# Design review: a nanobody against a ClpP surface of helix, strand edge and one acid

The target is the ATP-dependent Clp protease proteolytic subunit from Planctomycetota, part of a protease that degrades proteins inside the cell. The binder is a nanobody, and both chains are numbered sequentially.

Target sequence: MCVSERRREPKPGISVGQSPAWHLPDSERNRTPWEIPLCGDLTDRQSDLIGRLIEVAPRSCGILYFDSCGGSVYTGLALATIIRTRGLRVTGLVVGECSSAALMPFAACRSRFVTVQSTLLFHPMRWQSETDVRLDEATEWARHFKTLEADLDGVLSRLFGIEPETLHKWTHPGRFVSGPELSDAGLATLIDPFEHSDLWQTVRSTCTRTP

Starting binder sequence: QVQLQESGGGLVAAGGSLRLSCAASGNTILINRMGWYRQAPGKERELVASISYSGTTYYADSVKGRFTISRDNAKNTVYLAMASLKPEDTAVYYCAAALLQTTLEAMIKGTGNIYWGQGTQVTVSS

Predicted complex (target, then binder):
């Protein structure tokens, strides 16, 4: 499980003899993949992560490292939308878990990796009501969220490239899916970082400038 | 980027057995699953068997119980043990590697990111 930030210390990662990728000429920026963690809860105010994805060059390639139990569905959708709208060629790697709302940006990745230890939770959309809801309000919210869930499940199915029936078996009523199971379904490439060597070169190669 | 080398084909009498092997080389960690297709004269290529890295198998109905697919991950090699062979099993057998996020359904349809071997002839005499 990914936990909230414990250390607030900024890192001067561009101090001695090295510039950040965004300072390089466009051709060199496109050859140096960025690396961004998607770690912790996806709150409605995940502006730091969204900001980092906007700061990288459009159509650039990079690696997203996932360790998130999810959160706001709209934050997940926003991240997936930004990845696709900016043409980001993202390689997603689940280093811990990738659950719930985090599935959206993971599915939006061009290449997807899971480990033998990865865990992903698929489940129906959740909604938290007010404490004092009239029956007619509850009825309209149920109608709305049913439609919204169907729409978002359709997007997720399209992003993963799978049949809606296959996705539905996992999302309803909900199911933990292991890295090997996700790979067996053809939705990600399975790696074993504790048995294999030289994984960096392989993972980076999926993020090259050309398809 | 991935190369496949098949071996083990040949002529065998009906009721006999044969074992195909396929060694993968190159960037093999990108392989999601490996399998065998076959194509008989005048017929479409069909997926015969596949196996994932974790060992999950698929078999076409026509070969269930007679064929066994297995995998040696250390050697990046897949094997197809064919028993109780029938003349209708006569075909060119192609090793295949499905890369990245290619689903089993895509493999069955022959679509997706699939690399093919050159094929090896299996002939079952009556």
């Amino acid at each position: 499980m990914c936990v909230s930030e414990r250390r607030r210390e900024p890192k001067p990662g561009i101090s001695v003899g090295q510039s950040p990728a965004w300072h390089l000429p466009d051709s060199e920026r496109n050859r140096t993949p960025w690396e961004i963690p998607l770690c912790g809860d996806l709150t409605d105010r995940q502006s730091d992560l969204i900001g980092r994805l906007i700061e990288v060059a459009p159509r650039s390639c990079g690696i997203l490292y996932f360790d998130s139990c999810g959160g706001s569905v709209y934050t997940g959708l926003a991240l997936a939308t930004i990845i696709r709208t900016r043409g980001l060629r993202v390689t997603g790697l689940v280093v811990g878990e990738c659950s719930s709302a985090a599935l959206m940006p993971f599915a939006a990745c061009r290449s997807r990796f899971v480990t033998v230890q990865s865990t992903l939770l698929f489940h129906p959309m959740r909604w938290q009501s007010e404490t004092d809801v009239r029956l007619d309000e509850a009825t309209e919210w149920a109608r709305h969220f049913k439609t919204l869930e169907a729409d978002l499940d359709g997007v997720l199915s399209r992003l993963f490239g799978i049949e809606p029936e296959t996705l539905h078996k996992w999302t309803h009523p909900g199911r933990f899916v292991s890295g090997p199971e996700l790979s067996d379904a053809g939705l990600a490439t399975l790696i074993d970082p504790f048995e294999h060597s030289d994984l960096w070169q392989t993972v980076r190669s999926t993020c090259t400038r050309t398809p | 980027q991935v190369q496949l080398q098949e071996s083990g084909g040949g002529l065998v009498a009906a009721g006999g057995s044969l074992r195909l092997s396929c060694a993968a080389s190159g960037n093999t960690i990108l392989i999601n699953r490996m399998g065998w297709y076959r194509q008989a004269p005048g017929k479409e290529r069909e997926l015969v068997a596949s196996i994932s890295y974790s060992g999950t198998t698929y078999y076409a109905d026509s070969v269930k119980g007679r064929f066994t697919i297995s995998r040696d991950n250390a050697k990046n090699t897949v094997y197809l043990a064919m028993a109780s062979l029938k003349p209708e099993d006569t075909a060119v057998y192609y090793c295949a590697a499905a890369l990245l996020q290619t689903t089993l359904e895509a493999m069955i349809k022959g679509t997706g990111n699939i690399y093919w071997g050159q094929g090896t002839q299996v002939t079952v005499s009556s």

The site poses a mixed chemical problem. The target offers an apolar patch around Phe113, Leu199 and Thr202, exposed backbone near Arg110, Ser183 and Ala188, and an acid, Asp184. A binder has to satisfy all three at once. In the starting design, the first loop (CDR1) covers the patch with Ile29 and Leu30, while the side chains of Asn32 and Arg33 hydrogen-bond to target backbone. The second loop (CDR2) brings Ser52, Ser54 and Thr56 to Asp184. The third (CDR3) lies along the target's strands through Leu100, Gln101 and Thr103.

Poses and outcomes alike are computed, not measured, and real binding may differ.

## Serine 54 to threonine

Engagement of the target by the serine 54 to threonine variant is predicted to intensify, and the candidate becomes the reference. Position 54 is in CDR2, facing the target's Asp184. Serine hydrogen-bonds to that acid, and threonine does the same. The likely benefit is threonine's extra methyl group, which adds a little bulk while keeping the hydroxyl, though the contacts themselves look alike.

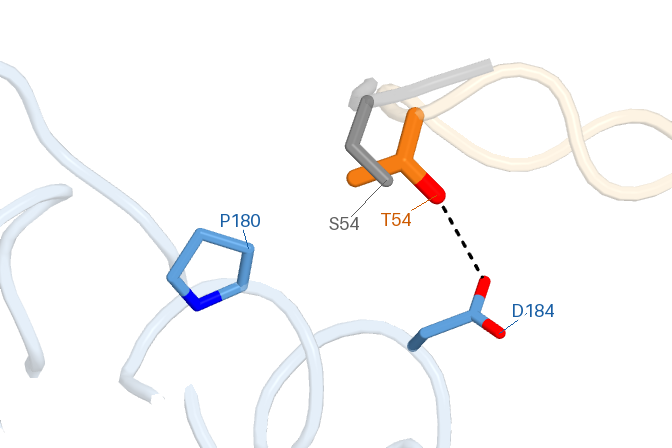
Serine 54 to threonine beside the target's Pro180 and Asp184, with the old side chain in gray, the new one in orange and the target's residues in blue. These views use one predicted model apiece and draw its polar contacts as dashes; the discussion ignores those that don't recur across predictions.

## Leucine 30 to methionine

The binder is altered by leucine 30 to methionine in CDR1. Its grip on the target is thereby loosened, according to the model, and the reference stays. Leu30 rests against the target's Phe113 and Thr202. Met30 loses Phe113 and makes only glancing contact with Thr189, Thr202, Ser205, Thr206 and Arg209. A longer, more flexible side chain probably settles less well here than compact leucine.

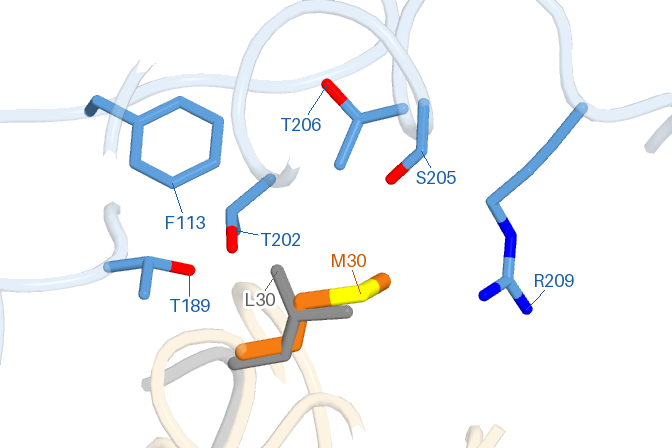
Leucine 30 to methionine near the target's Phe113, Thr189, Thr202, Ser205, Thr206 and Arg209.

## Alanine 106 to arginine

If this binder is edited by alanine 106 to arginine, it is expected to bind the target much less strongly. The reference is kept. Ala106 is in CDR3 and has no lasting contact with the target, so no interaction is there to be lost. With Arg106 the model cannot settle on a placement for the binder. Arginine is far larger and carries a charge, which may disturb the loop, but the contacts do not explain the result.

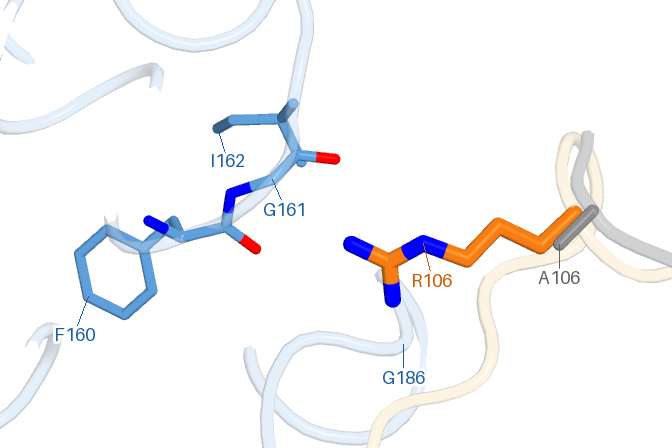
Alanine 106 to arginine, laid onto the earlier pose, near the target's Phe160, Gly161, Ile162 and Gly186.

## Isoleucine 29 to asparagine

With isoleucine 29 to asparagine introduced, the predicted affinity of the binder for the target falls sharply, and the reference is unchanged. In CDR1, Ile29 sits against the target's His196, Leu199 and Thr202. The asparagine variant has no reliably predicted position on the target. Putting a polar amide where an apolar side chain met Leu199 plausibly costs the loop its foothold.

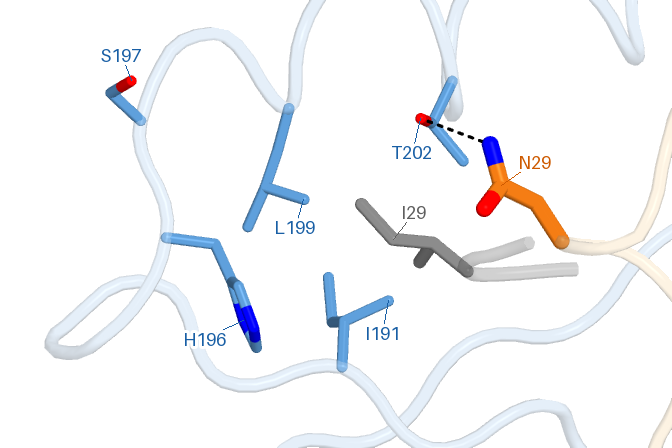
Isoleucine 29 to asparagine near the target's Ile191, His196, Ser197, Leu199 and Thr202.

## Threonine 103 to valine

Assessed threonine 103 to valine; the binder is predicted to underperform the reference by a wide margin, so the mutation is dropped. Thr103, in CDR3, lies against the target's Gly186. Valine is similar in size but has no hydroxyl, and with it the predicted placement becomes unreliable. Since the old contact is simple packing, which valine might be expected to preserve, the contacts leave this loss unexplained.

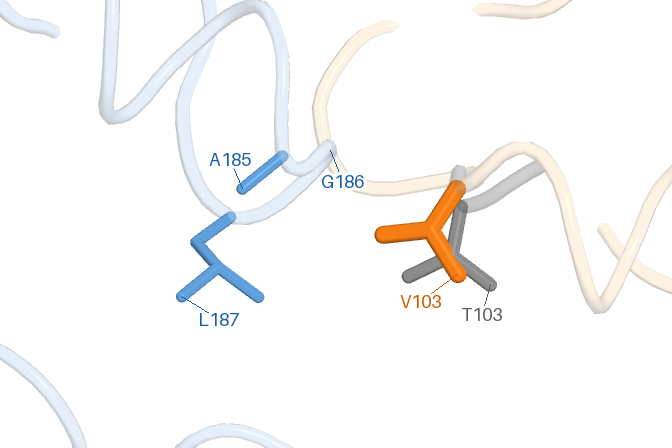
Threonine 103 to valine, laid onto the earlier pose, near the target's Ala185, Gly186 and Leu187.

## Serine 52 to threonine

Owing to serine 52 to threonine, the modelled complex strengthens. The candidate becomes the new reference, carrying Thr52 together with Thr54. Position 52 is in CDR2 and, like 54, faces the target's Asp184. Ser52 hydrogen-bonds to the acid; Thr52 keeps that bond and also packs against the same residue. The added methyl group is the probable source of the extra contact.

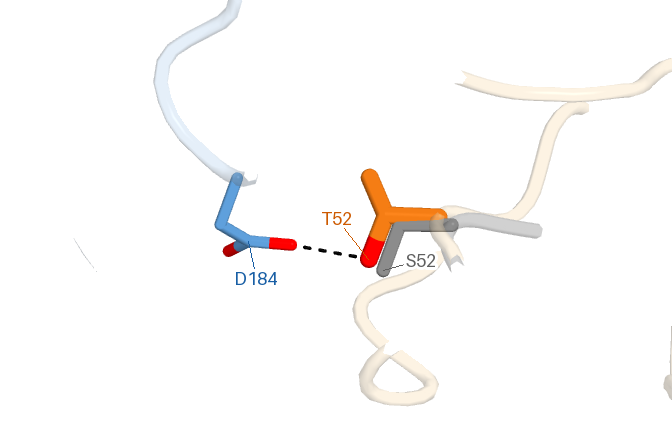
Serine 52 to threonine beside the target's Asp184.

## Leucine 30 to methionine with asparagine 113 to tyrosine

Engagement of the target by the variant with leucine 30 to methionine and asparagine 113 to tyrosine is predicted to wane severely. The reference stands. Met30 still packs on the target's Thr202 but gives up Phe113. In CDR3, Asn113 has no lasting contact, and Tyr113 only grazes the target's Arg209. The lost apolar contact may matter, but this pair alone cannot divide the blame between its members.

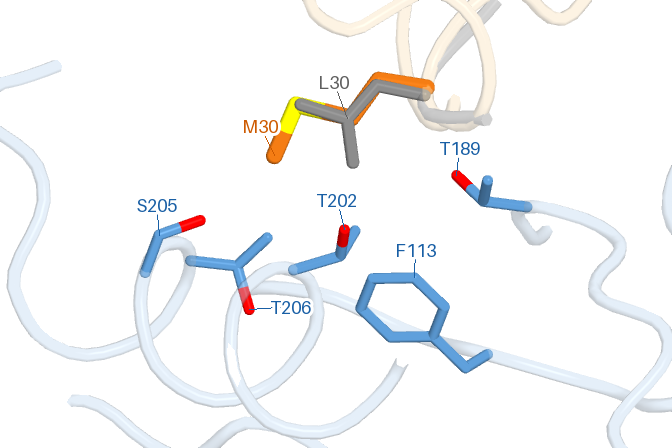
Leucine 30 to methionine, from the paired variant, near the target's Phe113, Thr189, Thr202, Ser205 and Thr206.

## Leucine 30 to methionine, on the newer reference

The binder is altered by leucine 30 to methionine alone, now alongside Thr52. Its grip on the target is thereby loosened in the prediction, and the reference remains. As before, Leu30 touches both Phe113 and Thr202 of the target, while Met30 keeps only Thr202. The drop is plain but smaller than that of the preceding pair, which suggests that Tyr113 deepens the loss when Met30 is present.

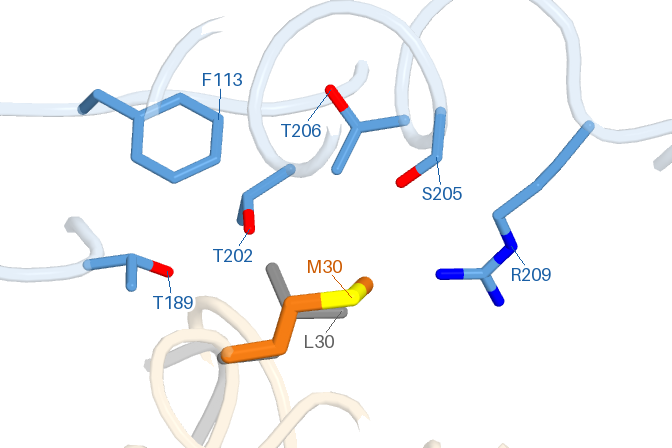
Leucine 30 to methionine on the newer reference, near the target's Phe113, Thr189, Thr202, Ser205, Thr206 and Arg209.

## Leucine 30 to arginine

If this binder is edited by leucine 30 to arginine, it is predicted to bind the target far less strongly. The reference does not change. Leucine's contacts with the target's Phe113 and Thr202 have no dependable replacement, because the model finds no trustworthy pose. A long, positively charged side chain is probably a poor substitute for an apolar one here, with the target's own Arg209 nearby.

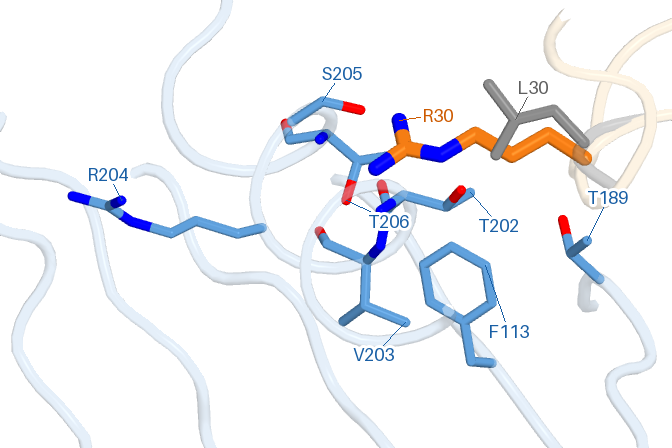
Leucine 30 to arginine, laid onto the earlier pose, near the target's Phe113, Thr189, Thr202, Val203, Arg204, Ser205 and Thr206.

## Leucine 30 to isoleucine

With leucine 30 to isoleucine introduced, the computed affinity of the binder for the target falls steeply, and the reference is retained. The whole pose shifts. Ile30 leaves Phe113 and Thr202, packs on the target's Leu190 and Ile191, and forms a backbone-to-backbone hydrogen bond with Leu190. Nearby, Thr28 gains a hydrogen bond to Thr202, but Ile29 gives up Leu199 and Thr202 for Thr189, and Asn32 loses its bond to the backbone of Ala188. Isoleucine is as apolar as leucine, so its different, branched shape is the likelier problem.

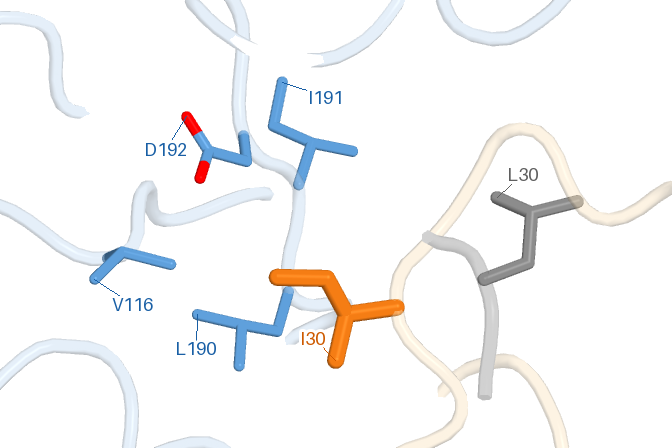
Leucine 30 to isoleucine, with the old binder laid onto the new pose, near the target's Val116, Leu190, Ile191 and Asp192.

## Alanine 106 to arginine with asparagine 113 to tyrosine

Assessed alanine 106 to arginine with asparagine 113 to tyrosine; the binder is predicted to underperform the reference, which is kept. Both positions are in CDR3, and neither original residue holds the target steadily. Arg106 still finds no lasting partner. Tyr113 packs on the target's Arg209, as does Leu100, yet these gains do not bring a better result. The contacts do not show why, and the two mutations cannot be separated here.

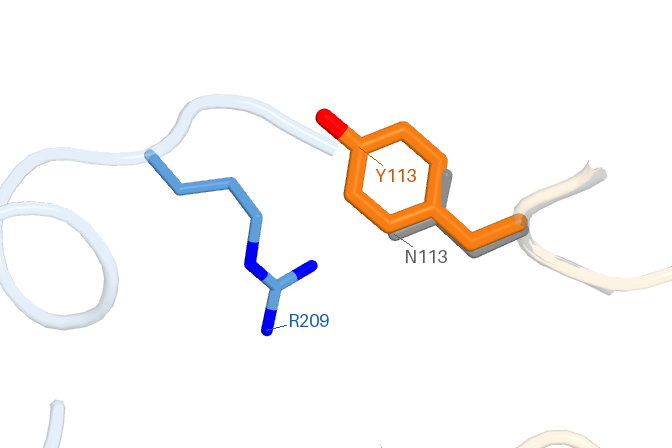
Asparagine 113 to tyrosine, from the paired variant, beside the target's Arg209.

## Glutamine 101 to phenylalanine

Owing to glutamine 101 to phenylalanine, the complex weakens greatly in the prediction, and the reference holds. In CDR3, the side chain of Gln101 hydrogen-bonds to the target's backbone at Arg110 and Arg112, and packs on Arg112, Leu187 and Ala188. Phenylalanine leaves the binder without a confident placement. Its aromatic ring cannot replace the amide's hydrogen bonds, which probably accounts for much of the loss.

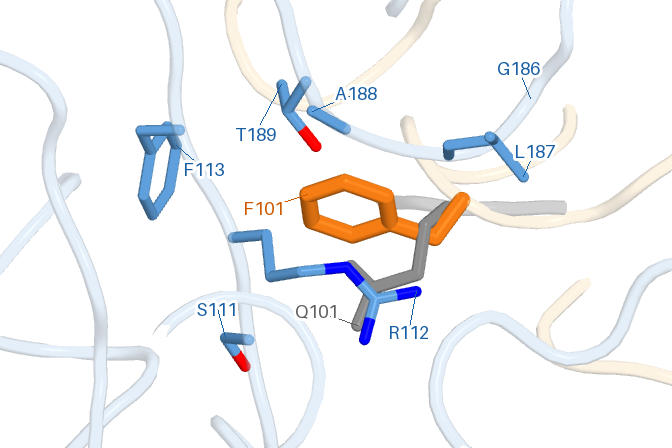
Glutamine 101 to phenylalanine, laid onto the earlier pose, near the target's Ser111, Arg112, Phe113, Gly186, Leu187, Ala188 and Thr189.

## Leucine 100 to valine

Engagement of the target by the leucine 100 to valine variant is predicted to wane markedly, leaving the reference in place. Leu100 is in CDR3, and its backbone hydrogen-bonds to the target's Thr189. Valine has a backbone too, yet the model no longer places the binder reliably. The smaller side chain may support the loop less well, but the recorded bond does not itself reveal why.

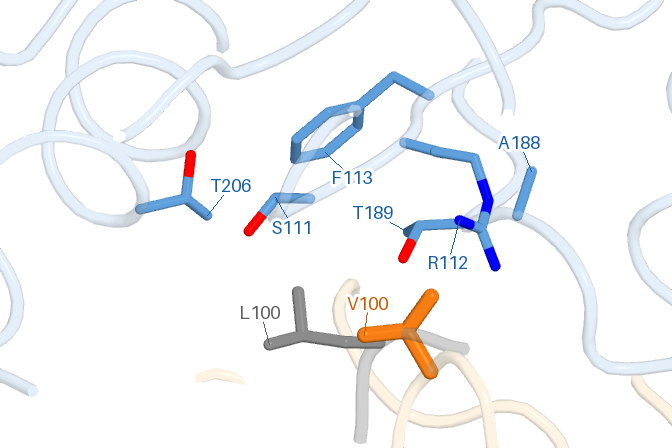
Leucine 100 to valine near the target's Ser111, Arg112, Phe113, Ala188, Thr189 and Thr206.

## Leucine 100 to lysine

The binder is altered by leucine 100 to lysine. Its predicted grip on the target is thereby loosened by a large amount, and the reference is unaltered. The backbone hydrogen bond to the target's Thr189 disappears, leaving only slight contact with Ser111, Ala188 and Thr189. Exchanging an apolar side chain for a charged one probably unsettles this stretch of CDR3.

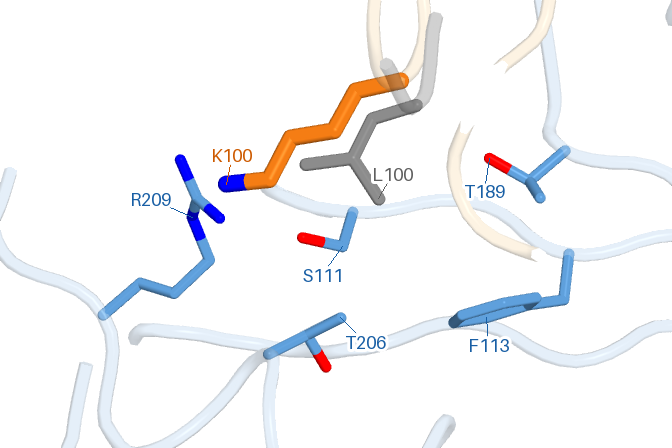
Leucine 100 to lysine near the target's Ser111, Phe113, Thr189, Thr206 and Arg209.

## Threonine 103 to valine, on the newer reference

If this binder is edited by threonine 103 to valine, now with Thr52 present, it is again expected to bind the target much less strongly. The reference persists. Thr103 packs on the target's Gly186, whereas the valine variant has no settled pose. The loss of the hydroxyl is the obvious chemical change, but no contact shows what that group does.

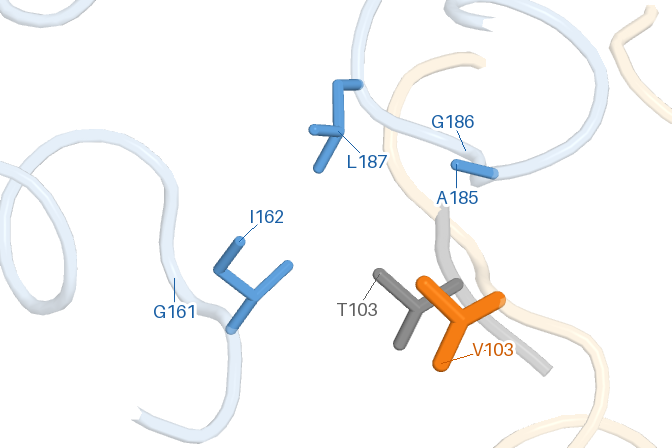
Threonine 103 to valine on the newer reference, near the target's Gly161, Ile162, Ala185, Gly186 and Leu187.

## Asparagine 32 to lysine

With asparagine 32 to lysine introduced, the predicted affinity of the binder for the target drops heavily, and the mutation is not kept. In CDR1, the side chain of Asn32 hydrogen-bonds to the target's backbone at Ser183 and Ala188, and to Ser183's side chain. With lysine, no pose can be trusted. A longer, charged side chain probably cannot reproduce the compact amide's set of bonds.

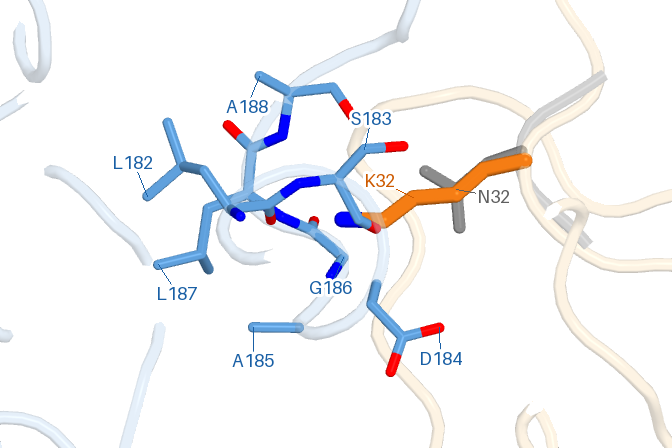
Asparagine 32 to lysine, laid onto the earlier pose, near the target's Leu182, Ser183, Asp184, Ala185, Gly186, Leu187 and Ala188.

## Leucine 30 to phenylalanine with threonine 52 to serine

Assessed leucine 30 to phenylalanine with threonine 52 to serine; the binder is predicted to underperform the reference by far, and Leu30 and Thr52 remain. The model gives no dependable placement, so the contacts of Leu30 with Phe113 and Thr202, and of Thr52 with Asp184, cannot be counted on. Ser52 beside Leu30 is simply the earlier reference, which did hold a pose. Suspicion therefore falls mainly on the bulkier, aromatic Phe30.

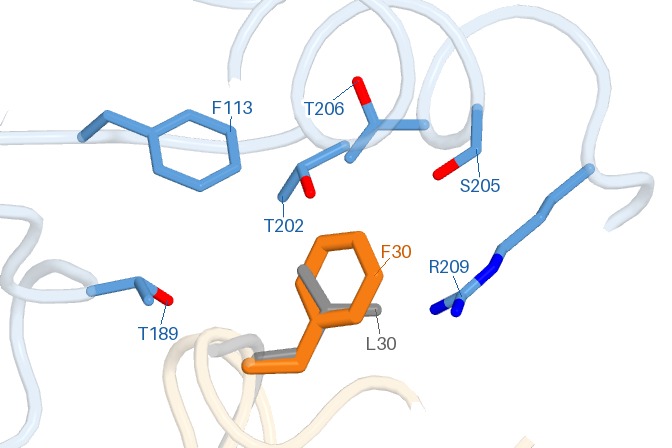
Leucine 30 to phenylalanine, from the paired variant, near the target's Phe113, Thr189, Thr202, Ser205, Thr206 and Arg209.

## Threonine 56 to lysine with threonine 102 to valine

Owing to threonine 56 to lysine with threonine 102 to valine, the complex is predicted to strengthen, and both mutations enter the reference. In CDR2, Thr56 hydrogen-bonds to the target's Asp184; Lys56 packs against it instead, where its positive charge probably suits the acid. In CDR3, Val102 keeps the backbone-to-backbone hydrogen bond that Thr102 makes with Gly186, while neighboring Thr103 loses its packing there. The two changes are not tested apart, so the credit stays shared.

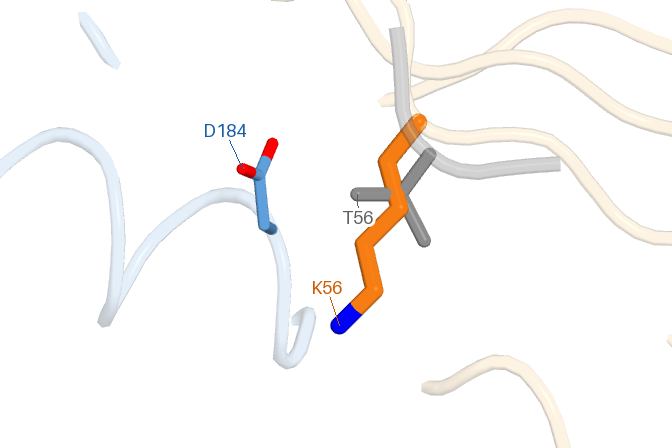
Threonine 56 to lysine beside the target's Asp184.

## The best design

The strongest candidate carries Thr52, Thr54, Lys56 and Val102, and is predicted to be far better than the starting design.

Best binder sequence: QVQLQESGGGLVAAGGSLRLSCAASGNTILINRMGWYRQAPGKERELVASITYTGKTYYADSVKGRFTISRDNAKNTVYLAMASLKPEDTAVYYCAAALLQVTLEAMIKGTGNIYWGQGTQVTVSS

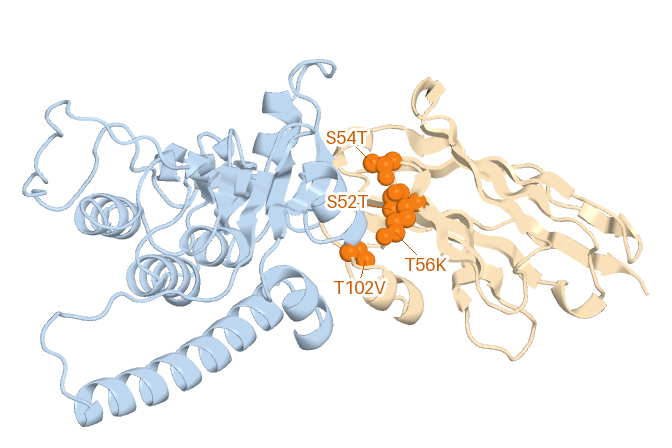
The whole complex, with the target in pale blue, the binder in pale orange and the side chains that differ from the start as orange spheres.

## What this target wants from a binder

The predictions favor concentrating on Asp184 with CDR2. Threonine at 52 and 54 keeps the hydroxyl that serine offers and adds a small apolar group. Lysine at 56 looks compatible with the acid, although it was tried only together with Val102.

In CDR1, the predictions favor apolar side chains of the right shape against the helix. Isoleucine suits 29, where polar asparagine fares badly. Leucine suits 30: methionine is worse, isoleucine and arginine are far worse, and phenylalanine looks unpromising in its one paired test. Asn32 is best left to bond with the target's backbone. Arg33 bonds to the backbone of Asp184 and is untested.

In CDR3, the predictions favor keeping Leu100 and the amide of Gln101. Position 102 meets Gly186 through its backbone, so its side chain may be freer to vary. Thr103 should not become valine, even though its packing on Gly186 proves dispensable in the best design. Arginine at 106 and tyrosine at 113 are best avoided, with the caution that tyrosine was never tried alone. Its contact with Arg209 is a useful reminder that an added contact does not guarantee a better predicted binder.